# Designing a minibinder for ribosome-recycling factor

The target is ribosome-recycling factor from Bifidobacteriaceae.

Target sequence: MPAIVDQALEQMNKSVEATKENFMGIRTGRANPALLNGIMVDYYGAPTPIKAVASIGVPEPRTLSVTPFDASQANAVEKAIRDSDLGVSPNRDGNVIRVTMPELTEDRRKEYVKLAKTKAEEGKVAVRNIRRKTKESIDKSVKDGEIGEDEGDRLQKELDKVTKQVTDSLDALLEGKQKEIMEV

Starting binder sequence: DPEIQELKREVGRAKNEEEIIEILRKLGKKMRRLKAGKDKKRNARKEKQVKAMIRSLIRKLRKLQ

Predicted complex (target, then binder):
């Protein structure tokens, strides 16, 4: 990959990463085992990460299932979840502790879809700006005689190719986020 | 206690998260048996040893993360 196009792609990928970060900020209440990462359970007098003492599953889009490896620890695990900053009320069914995230209202879903679309479009604008600046640099190099017109044409075609690849990636991220919002 | 000695060896050999979790389960079982036992003074010493092994494994687990 030509160095100037590779540099443009690197900058475009930073826009993709920024869009991913923005999407993580849209909290849908979708269940994710990582939500429990900060929870410590009293395991025979030692504060122990919940993942070390329990199996964590996602049986439904908004539900975590937490099954202690040691059934005698079910009360301690439940208490740790209840006392956590997740703000949830776990329900116990025998040895399994279930944690259900609040359901999104229809108005909230529409708001989040609109926000996700806006953030993805901002990402595309950033990508197009990087393409524009890179094109200007290529054109200047041709005009100054640093590269020939054929090499300039080749670089432009490659730039357009990576631009499309990155914008398609942003579309895929948006589609995935919209699906997440509609399923919760 | 032969069981505690074997558990100590397992703690020293543990290299990954899966092994650590399995040993933690074994330590939990040992602790329950000790707390249910009749000889409270003797078992209190063993409980201390088991707690120390649990803490050691938690430190190992944190380093892997």
């Amino acid at each position: 990959m030509p160095a100037i196009v590779d540099q443009a792609l690197e900058q475009m990928n930073k826009s993709v990463e920024a869009t991913k970060e923005n999407f993580m900020g849209i909290r849908t209440g979708r269940a994710n085992p990582a939500l429990l990462n900060g929870i410590m359970v009293d395991y025979y007098g030692a504060p122990t990460p919940i993942k070390a003492v329990a199996s964590i599953g996602v049986p439904e889009p908004r539900t975590l299932s937490v099954t202690p490896f040691d059934a005698s620890q079910a009360n301690a695990v439940e208490k740790a979840i209840r006392d956590s900053d997740l703000g949830v009320s776990p329900n116990r069914d025998g040895n399994v502790i279930r944690v259900t995230m609040p359901e999104l209202t229809e108005d909230r879903r529409k708001e989040y879809v609109k926000l996700a679309k806006t953030k993805a479009e901002e990402g595309k604008v950033a990508v197009r700006n990087i393409r524009r600046k890179t094109k200007e640099s290529i054109d200047k190099s041709v005009k100054d005689g640093e590269i020939g017109e054929d090499e300039g044409d080749r670089l432009q075609k490659e730039l357009d190719k990576v631009t499309k690849q990155v914008t398609d990636s942003l579309d895929a991220l948006l589609e995935g986020k919209q699906k997440e919002i509609m399923e919760v | 206690d032969p069981e505690i000695q074997e558990l100590k060896r397992e703690v020293g050999r543990a290299k990954n998260e899966e092994e650590i979790i399995e040993i933690l389960r074994k330590l939990g079982k040992k602790m329950r048996r000790l707390k249910a036992g009749k000889d409270k003074k003797r078992n209190a010493r063993k409980e201390k040893q088991v707690k120390a092994m649990i803490r050691s494994l938690i430190r190992k687990l944190r380093k892997l993360q």

All structures and binding outcomes here are computed, reflecting a model's view of the interface rather than measurement.

## 1. Binder positions 21, 25 and 54

Mutating Ile21 to Trp, Arg25 to Asp and Ile54 to Lys is predicted to be severely damaging. In the starting design, our first incumbent, Ile21 on helix 2 rests against target Ala52 and Phe69, and Arg25 also leans on Phe69. Ile54 on helix 3 lies against target Tyr43 and Tyr44. The candidate has no reliable binding geometry. Added bulk and charges beside aromatic rings are plausible causes, but their effects cannot be separated.

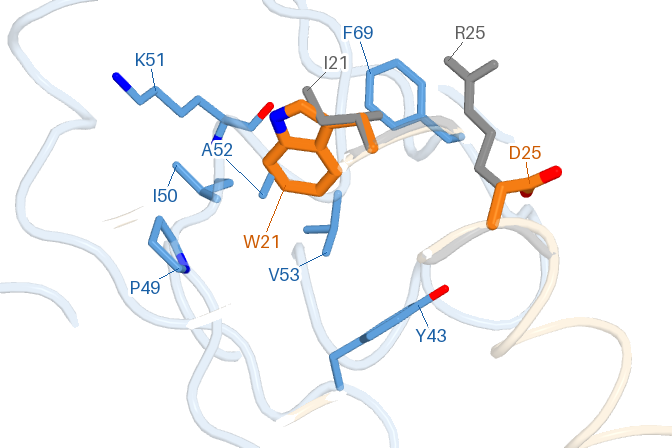
Ile21 to Trp and Arg25 to Asp are overlaid on the earlier pose near target Ala52 and Phe69, with old side chains gray, new ones orange and target residues blue. The close-ups each come from a single predicted structure, whose polar contacts are dashed; a bond that most other predictions lack is treated as absent in the text.

## 2. Binder position 24

Leu24 to Phe is predicted to be damaging. The incumbent's leucine, on helix 2, sits against target Tyr43 and hydrogen bonds to it through the binder backbone. Phenylalanine is also hydrophobic, but its larger, rigid ring may fit poorly in this setting. The candidate's placement is too uncertain to confirm that.

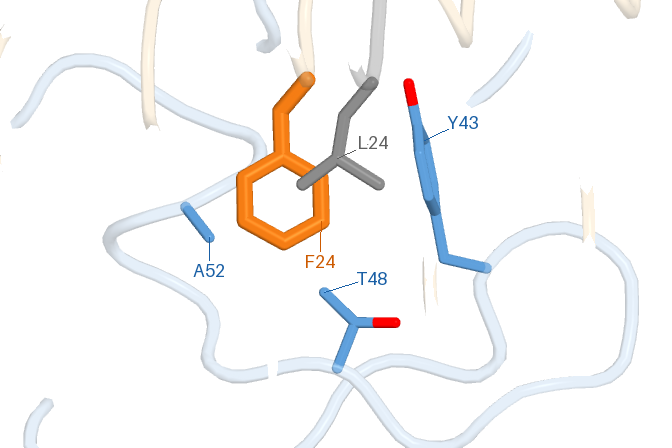
Leu24 to Phe is shown with target Tyr43, Thr48 and Ala52.

## 3. Binder positions 25, 32 and 62

Together, Arg25 to Leu, Arg32 to Tyr and Arg62 to Val are predicted to be damaging. Arg32 has the richest contacts of the three: it lies along target Tyr44, hydrogen bonds to it and forms a salt bridge with target Asp70. Arg25 meets target Phe69, while Arg62 only grazes target Met40. No dependable complex emerges. Tyrosine cannot supply the salt bridge, which may be part of the cost.

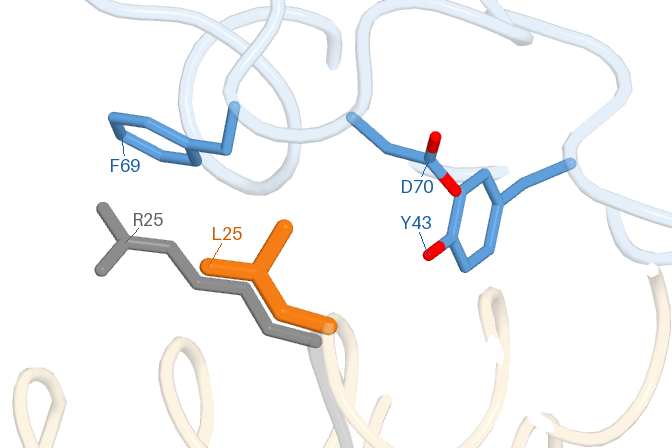
Arg25 to Leu appears beside target Tyr43, Phe69 and Asp70.

## 4. Binder positions 17, 24 and 32

This candidate combines Glu17 to Asp, Leu24 to Phe and Arg32 to Val, and is predicted to be damaging. The incumbent's Glu17 forms a salt bridge with target Lys51, which the shorter aspartate may struggle to reach. Valine removes the charge facing target Asp70, and Phe24 is already unfavorable alone. Without a trustworthy pose, all three remain suspects.

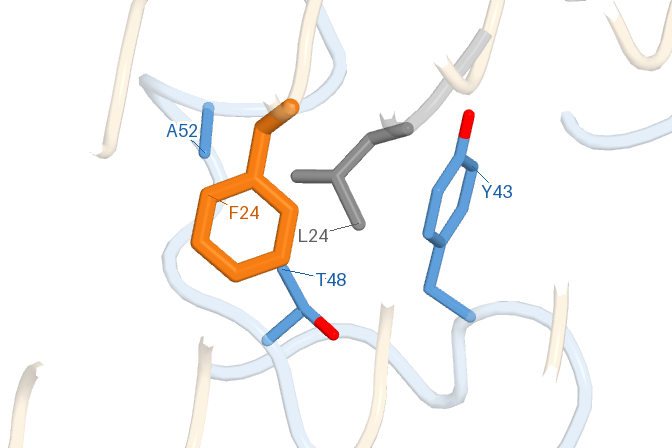
Target Tyr43, Thr48 and Ala52 are drawn around Leu24 to Phe.

## 5. Binder positions 28 and 65

Gly28 to Phe with Gln65 to Asp is predicted to be damaging. Gly28 on helix 2 just brushes target Tyr43 and Tyr44, and the terminal Gln65 makes only glancing contact with target Lys51. Light contact need not mean spare room: glycine's small size may let the helix approach the tyrosines. This is an inference, since the candidate has no settled placement.

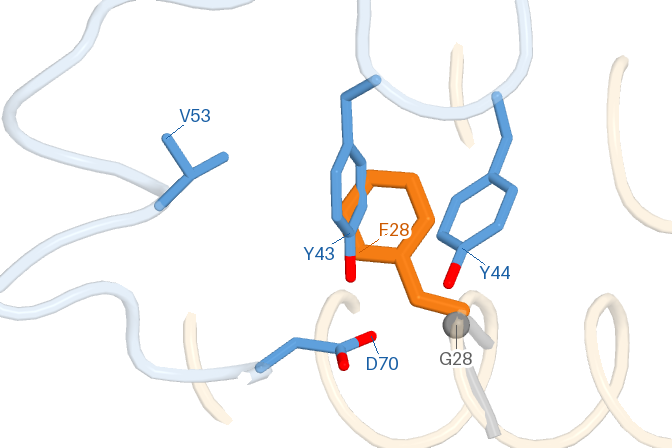
Gly28 to Phe is overlaid on the earlier pose near target Tyr43, Tyr44, Val53 and Asp70.

## 6. Binder position 32

On its own, Arg32 to Lys is predicted to be damaging. Lysine keeps the positive charge but lacks arginine's flat guanidinium group, which can stack on rings and donate hydrogen bonds in several directions. In this arrangement it may be less able to engage target Tyr44 and Asp70 at once, although its contacts cannot be assigned reliably.

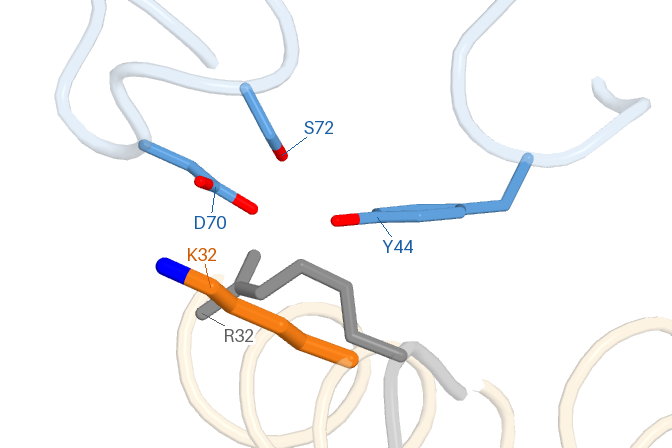
Arg32 to Lys is shown with target Tyr44, Asp70 and Ser72.

## 7. Binder position 54

Changing Ile54 to Phe is predicted to be strongly damaging. Isoleucine nestles against target Tyr43 and Tyr44, whereas the phenylalanine candidate finds no convincing fit. Both side chains are hydrophobic, so size or shape is the likelier problem.

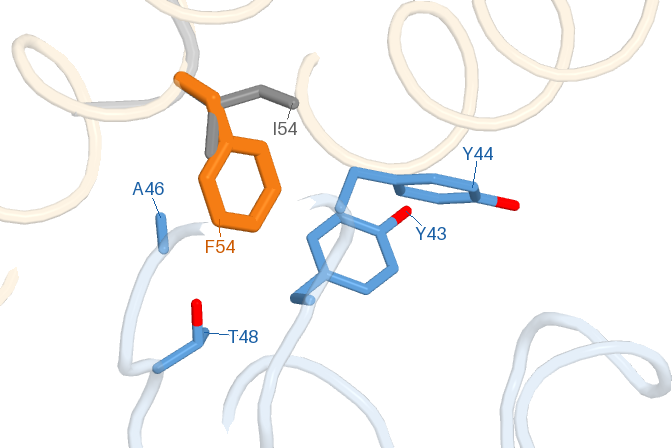
Ile54 to Phe is superimposed on the earlier pose beside target Tyr43, Tyr44, Ala46 and Thr48.

## 8. Binder position 21

The mutation Ile21 to Met is predicted to be damaging. The branched isoleucine offers a compact surface to target Ala52 and Phe69. Methionine is longer and more flexible, and may cover that patch less snugly, though the modelled complex is too uncertain to tell.

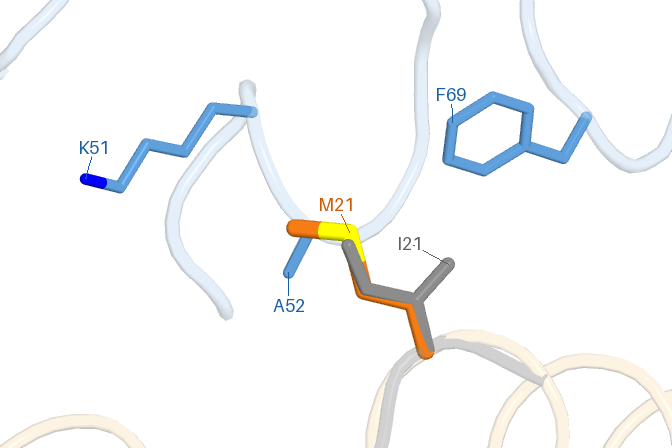
Ile21 to Met is overlaid on the earlier pose with target Lys51, Ala52 and Phe69.

## 9. Binder positions 24, 32 and 51

Combining Leu24 to Phe, Arg32 to Lys and binder Lys51 to Arg is predicted to be advantageous, and this candidate becomes the incumbent.

The binder shifts on the target. Phe24 lies against target Thr48 and Pro49 instead of Tyr43. Lys32 keeps the packing against target Tyr44 and the salt bridge to Asp70, but not the hydrogen bond to Tyr44. Where binder Lys51 only grazed that tyrosine, Arg51 hydrogen bonds to the backbone of target Gly45. Elsewhere, Ile21 gains target Pro49 and Lys51, Arg25 trades target Phe69 for a hydrogen bond to the target Lys51 backbone, and Ile58 leaves target Thr48.

Phe24 and Lys32 are each unfavorable alone, so context matters. Arg51 may support a pose that suits them, but no candidate isolates its contribution.

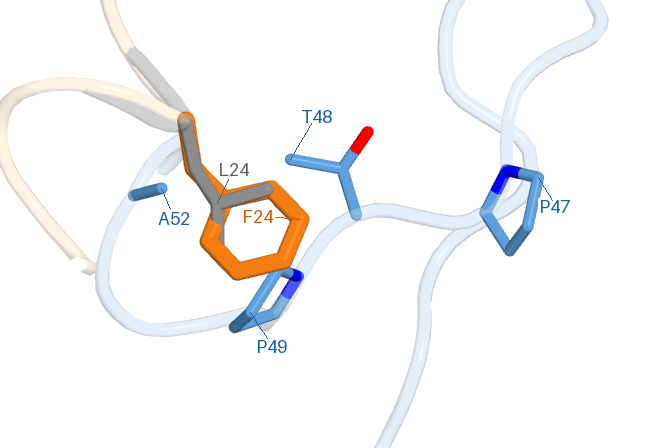
Leu24 to Phe appears with target Pro47, Thr48, Pro49 and Ala52, with the old binder overlaid on the new pose.

## 10. Binder positions 31 and 51

Met31 to Val plus Arg51 to Gln is predicted to be severely damaging. The incumbent's Met31 presses on target Tyr44, while Arg51 bonds to the backbone of target Gly45. Both replacements are shorter and may fail to reach this target loop, and valine also favors helices less. No reliable pose is available to distinguish these possibilities.

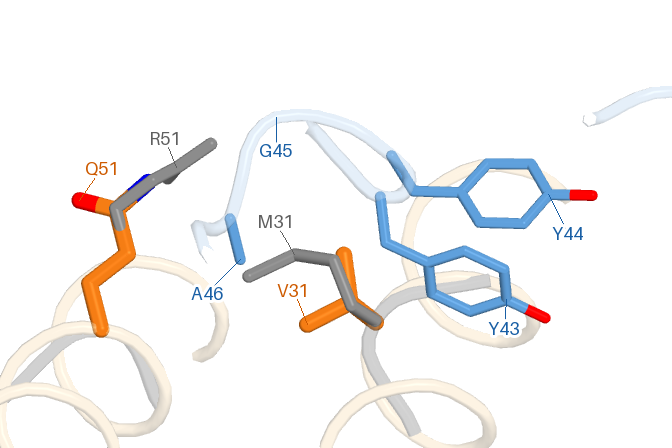
Met31 to Val and Arg51 to Gln are overlaid on the earlier pose near target Tyr43, Tyr44, Gly45 and Ala46.

## 11. Binder positions 25 and 32

A candidate carrying Arg25 to His and Lys32 to Phe is predicted to be highly damaging. Arg25 bonds to the target Lys51 backbone and touches target Ala52, while Lys32 engages target Tyr44 and Asp70. The candidate cannot be placed with confidence, perhaps because histidine lacks arginine's reach and phenylalanine cannot form a salt bridge.

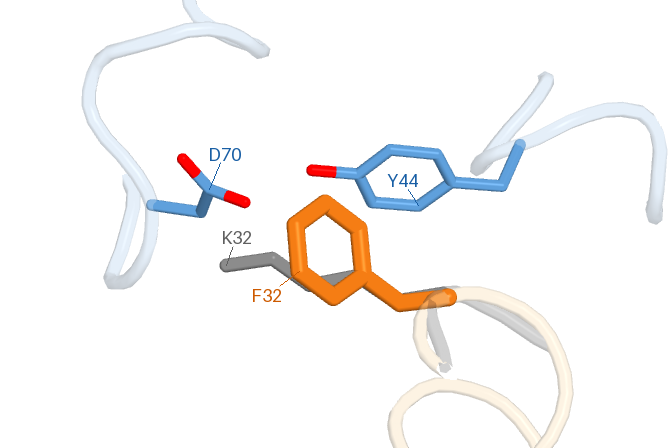
Lys32 to Phe is superimposed on the earlier pose beside target Tyr44 and Asp70.

## 12. Binder position 35

Lys35 to Glu is predicted to be severely damaging. The incumbent's lysine, on helix 2, lies against target Tyr44, and the glutamate candidate has no well-defined binding mode. The mutation shortens the side chain and reverses its charge, but the known contact does not explain so large an effect.

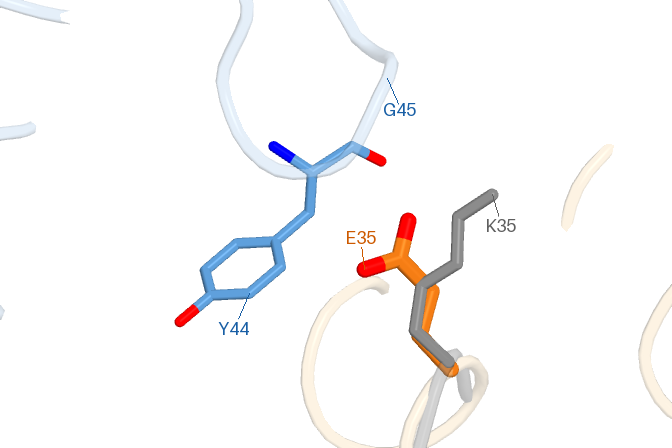
Lys35 to Glu is overlaid on the earlier pose near target Tyr44 and Gly45.

## 13. Binder positions 35 and 58

Pairing Lys35 to Glu with Ile58 to Ser is predicted to be advantageous, and both mutations pass into the new incumbent.

Glu35 rests on target Tyr44 as lysine did. Ile58 lay against target Met40 and Pro47, whereas Ser58 hydrogen bonds to the Pro47 backbone and touches target Pro49. The pose moves again: Phe24 exchanges target Pro49 for Ala52, and Ile21 also leaves Pro49. Arg25 gives up the target Lys51 backbone for Phe69, and Arg51 bonds to the target Tyr44 backbone.

Only Ser58 distinguishes this candidate from the previous one, so it accounts for the rescue when Glu35 is present. Its small size and hydroxyl may let helix 3 settle against the target strand. Whether Glu35 adds anything is unknown.

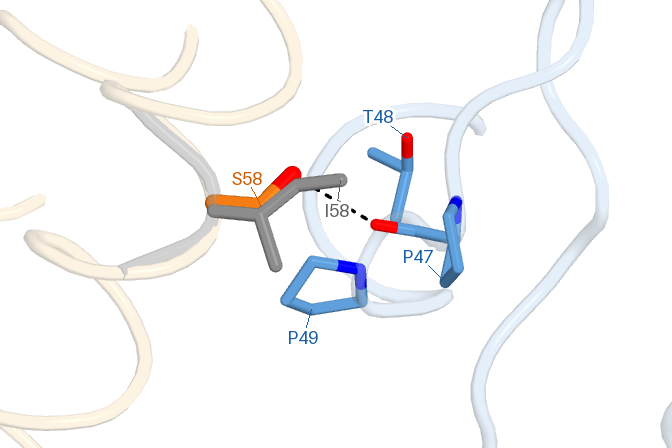
Ile58 to Ser appears with target Pro47, Thr48 and Pro49, with the old binder overlaid on the new pose.

## 14. Binder position 17

Mutating Glu17 to Asn is predicted to be damaging. Glutamate lies along target Lys51 and forms a salt bridge with it, while the shorter, neutral asparagine hardly reaches it. Binder Arg55 also loses a hydrogen bond to the target Gly45 backbone. Charge, length or both probably matter at position 17.

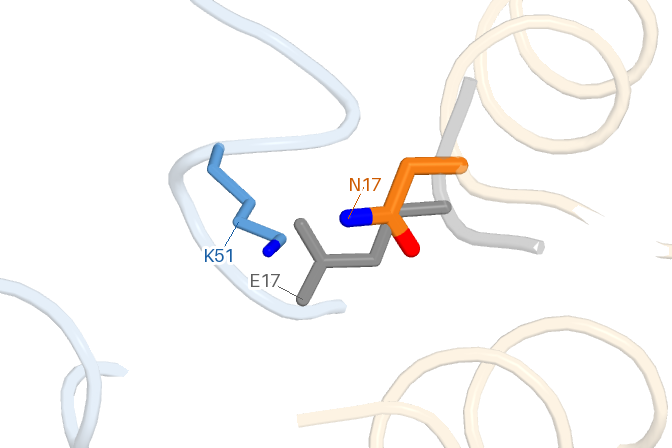
Glu17 to Asn is shown beside target Lys51.

## 15. Binder positions 51 and 54

Arg51 to Leu and Ile54 to Asp are jointly predicted to be strongly damaging. Arg51 touches target Gly45 and donates a hydrogen bond to the target Tyr44 backbone, which leucine's side chain cannot do. Ile54 sits against target Tyr43 and Ala46, where burying a carboxylate would probably be costly. The candidate yields no credible pose, and either mutation could be responsible.

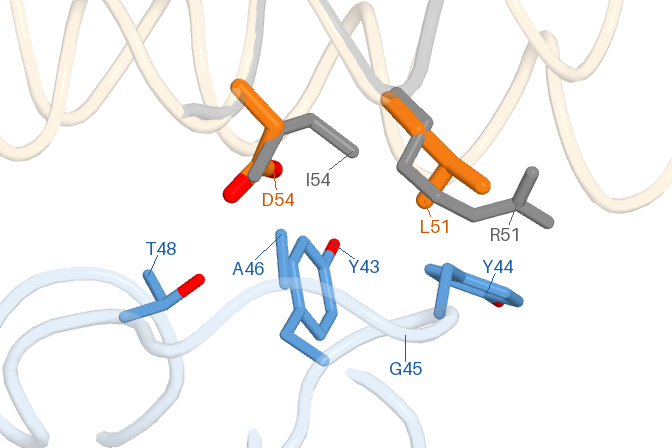
Ile54 to Asp and Arg51 to Leu are overlaid on the earlier pose near target Tyr43, Tyr44, Gly45 and Ala46.

## 16. Binder positions 21 and 51

The combination of Ile21 to Glu and Arg51 to Lys is predicted to be severely damaging. Position 21 moves from target Phe69 to Ala52, putting a charge against a nonpolar side chain. Binder Lys51 merely brushes target Tyr44, without arginine's bond to its backbone.

Ile54 gains target Tyr44, and Arg55 swaps its target Gly45 hydrogen bond for contact with Ala46. Meanwhile, Glu35 leaves target Tyr44 and Leu61 leaves target Lys51. The misplaced charge and the lost hydrogen bonds may both contribute.

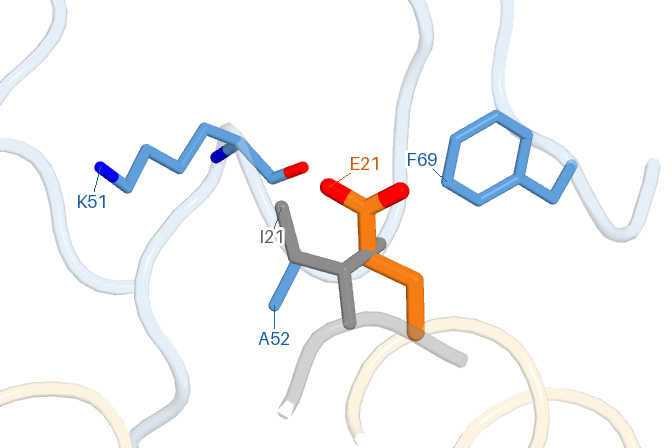
Ile21 to Glu is shown with target Lys51, Ala52 and Phe69.

## 17. Binder positions 42 and 60

Arg42 to Lys together with Lys60 to Met is predicted to be damaging. Neither of these helix 3 positions contacts the target consistently, before or after mutation. Binder Arg51 loses its packing against target Gly45, but the contacts offer no direct explanation.

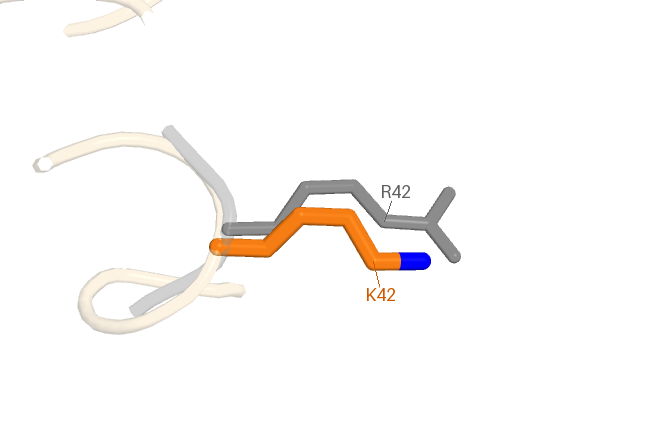
Arg42 to Lys is shown with no target residue near enough to draw.

## 18. Binder position 61

Leu61 to Tyr is predicted to be advantageous, giving a new incumbent. Leucine touched target Pro49, Lys51 and Ala52, while tyrosine keeps Pro49 and reaches target Met40. Aromatic rings pair well with proline and methionine, which may explain the gain.

Ile21 and Phe24 also regain target Pro49, and Arg25 again bonds to the target Lys51 backbone. In exchange, Glu35 leaves target Tyr44, and Arg51 loses both its backbone hydrogen bond there and its contact with target Gly45.

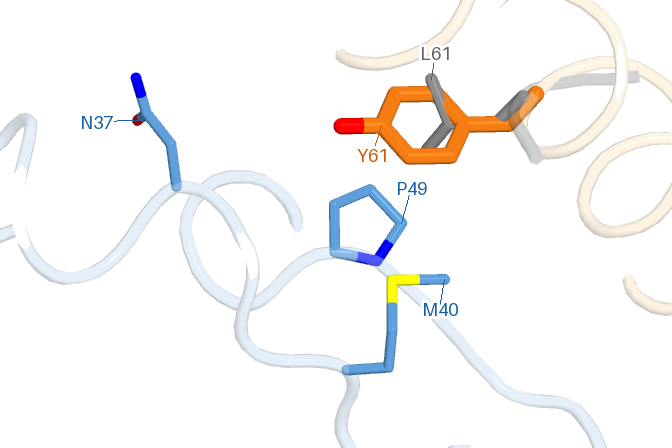
Leu61 to Tyr appears with target Asn37, Met40 and Pro49, with the old binder overlaid on the new pose.

## What the predictions favor

Candidate 18 is the best design overall. It is predicted to be far better than the start, with a confidently modelled interface. It carries Leu24 to Phe, Arg32 to Lys, Lys35 to Glu, Lys51 to Arg, Ile58 to Ser and Leu61 to Tyr.

Final binder sequence: DPEIQELKREVGRAKNEEEIIEIFRKLGKKMKRLEAGKDKKRNARKEKQVRAMIRSLSRKYRKLQ

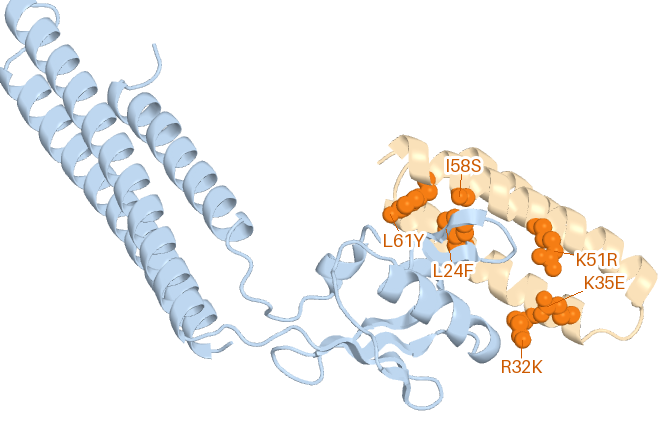
The whole final complex shows the target in pale blue and the binder in pale orange, with side chains that differ from the start as orange spheres.

The predictions favor a closely fitted hydrophobic center. Binder Ile21 and Phe24 cover the region around target Pro49 and Ala52, and Tyr61 spans target Met40 and Pro49. Binder Ile54 meets target Tyr43 and Tyr44, with Met31 also resting on Tyr44.

Around that center, they favor complementary polar groups: binder Glu17 opposite target Lys51, and a positive side chain at binder position 32 opposite target Asp70. The binder's long Arg25 and small Ser58 hydrogen bond to the target backbone at Lys51 and Pro47, respectively. Arginine also appears to suit binder position 51, beside target Tyr44, although every change there comes with other mutations.

The predictions argue against replacing the compact isoleucines at binder positions 21 and 54 with longer, bulkier or charged residues, though the evidence on charge comes only from combinations. They also discourage removing either salt bridge and, more tentatively, adding bulk at binder Gly28. Binder Phe24, Lys32 and Glu35 are each predicted to be damaging when introduced alone, so they are favored only alongside their accompanying mutations.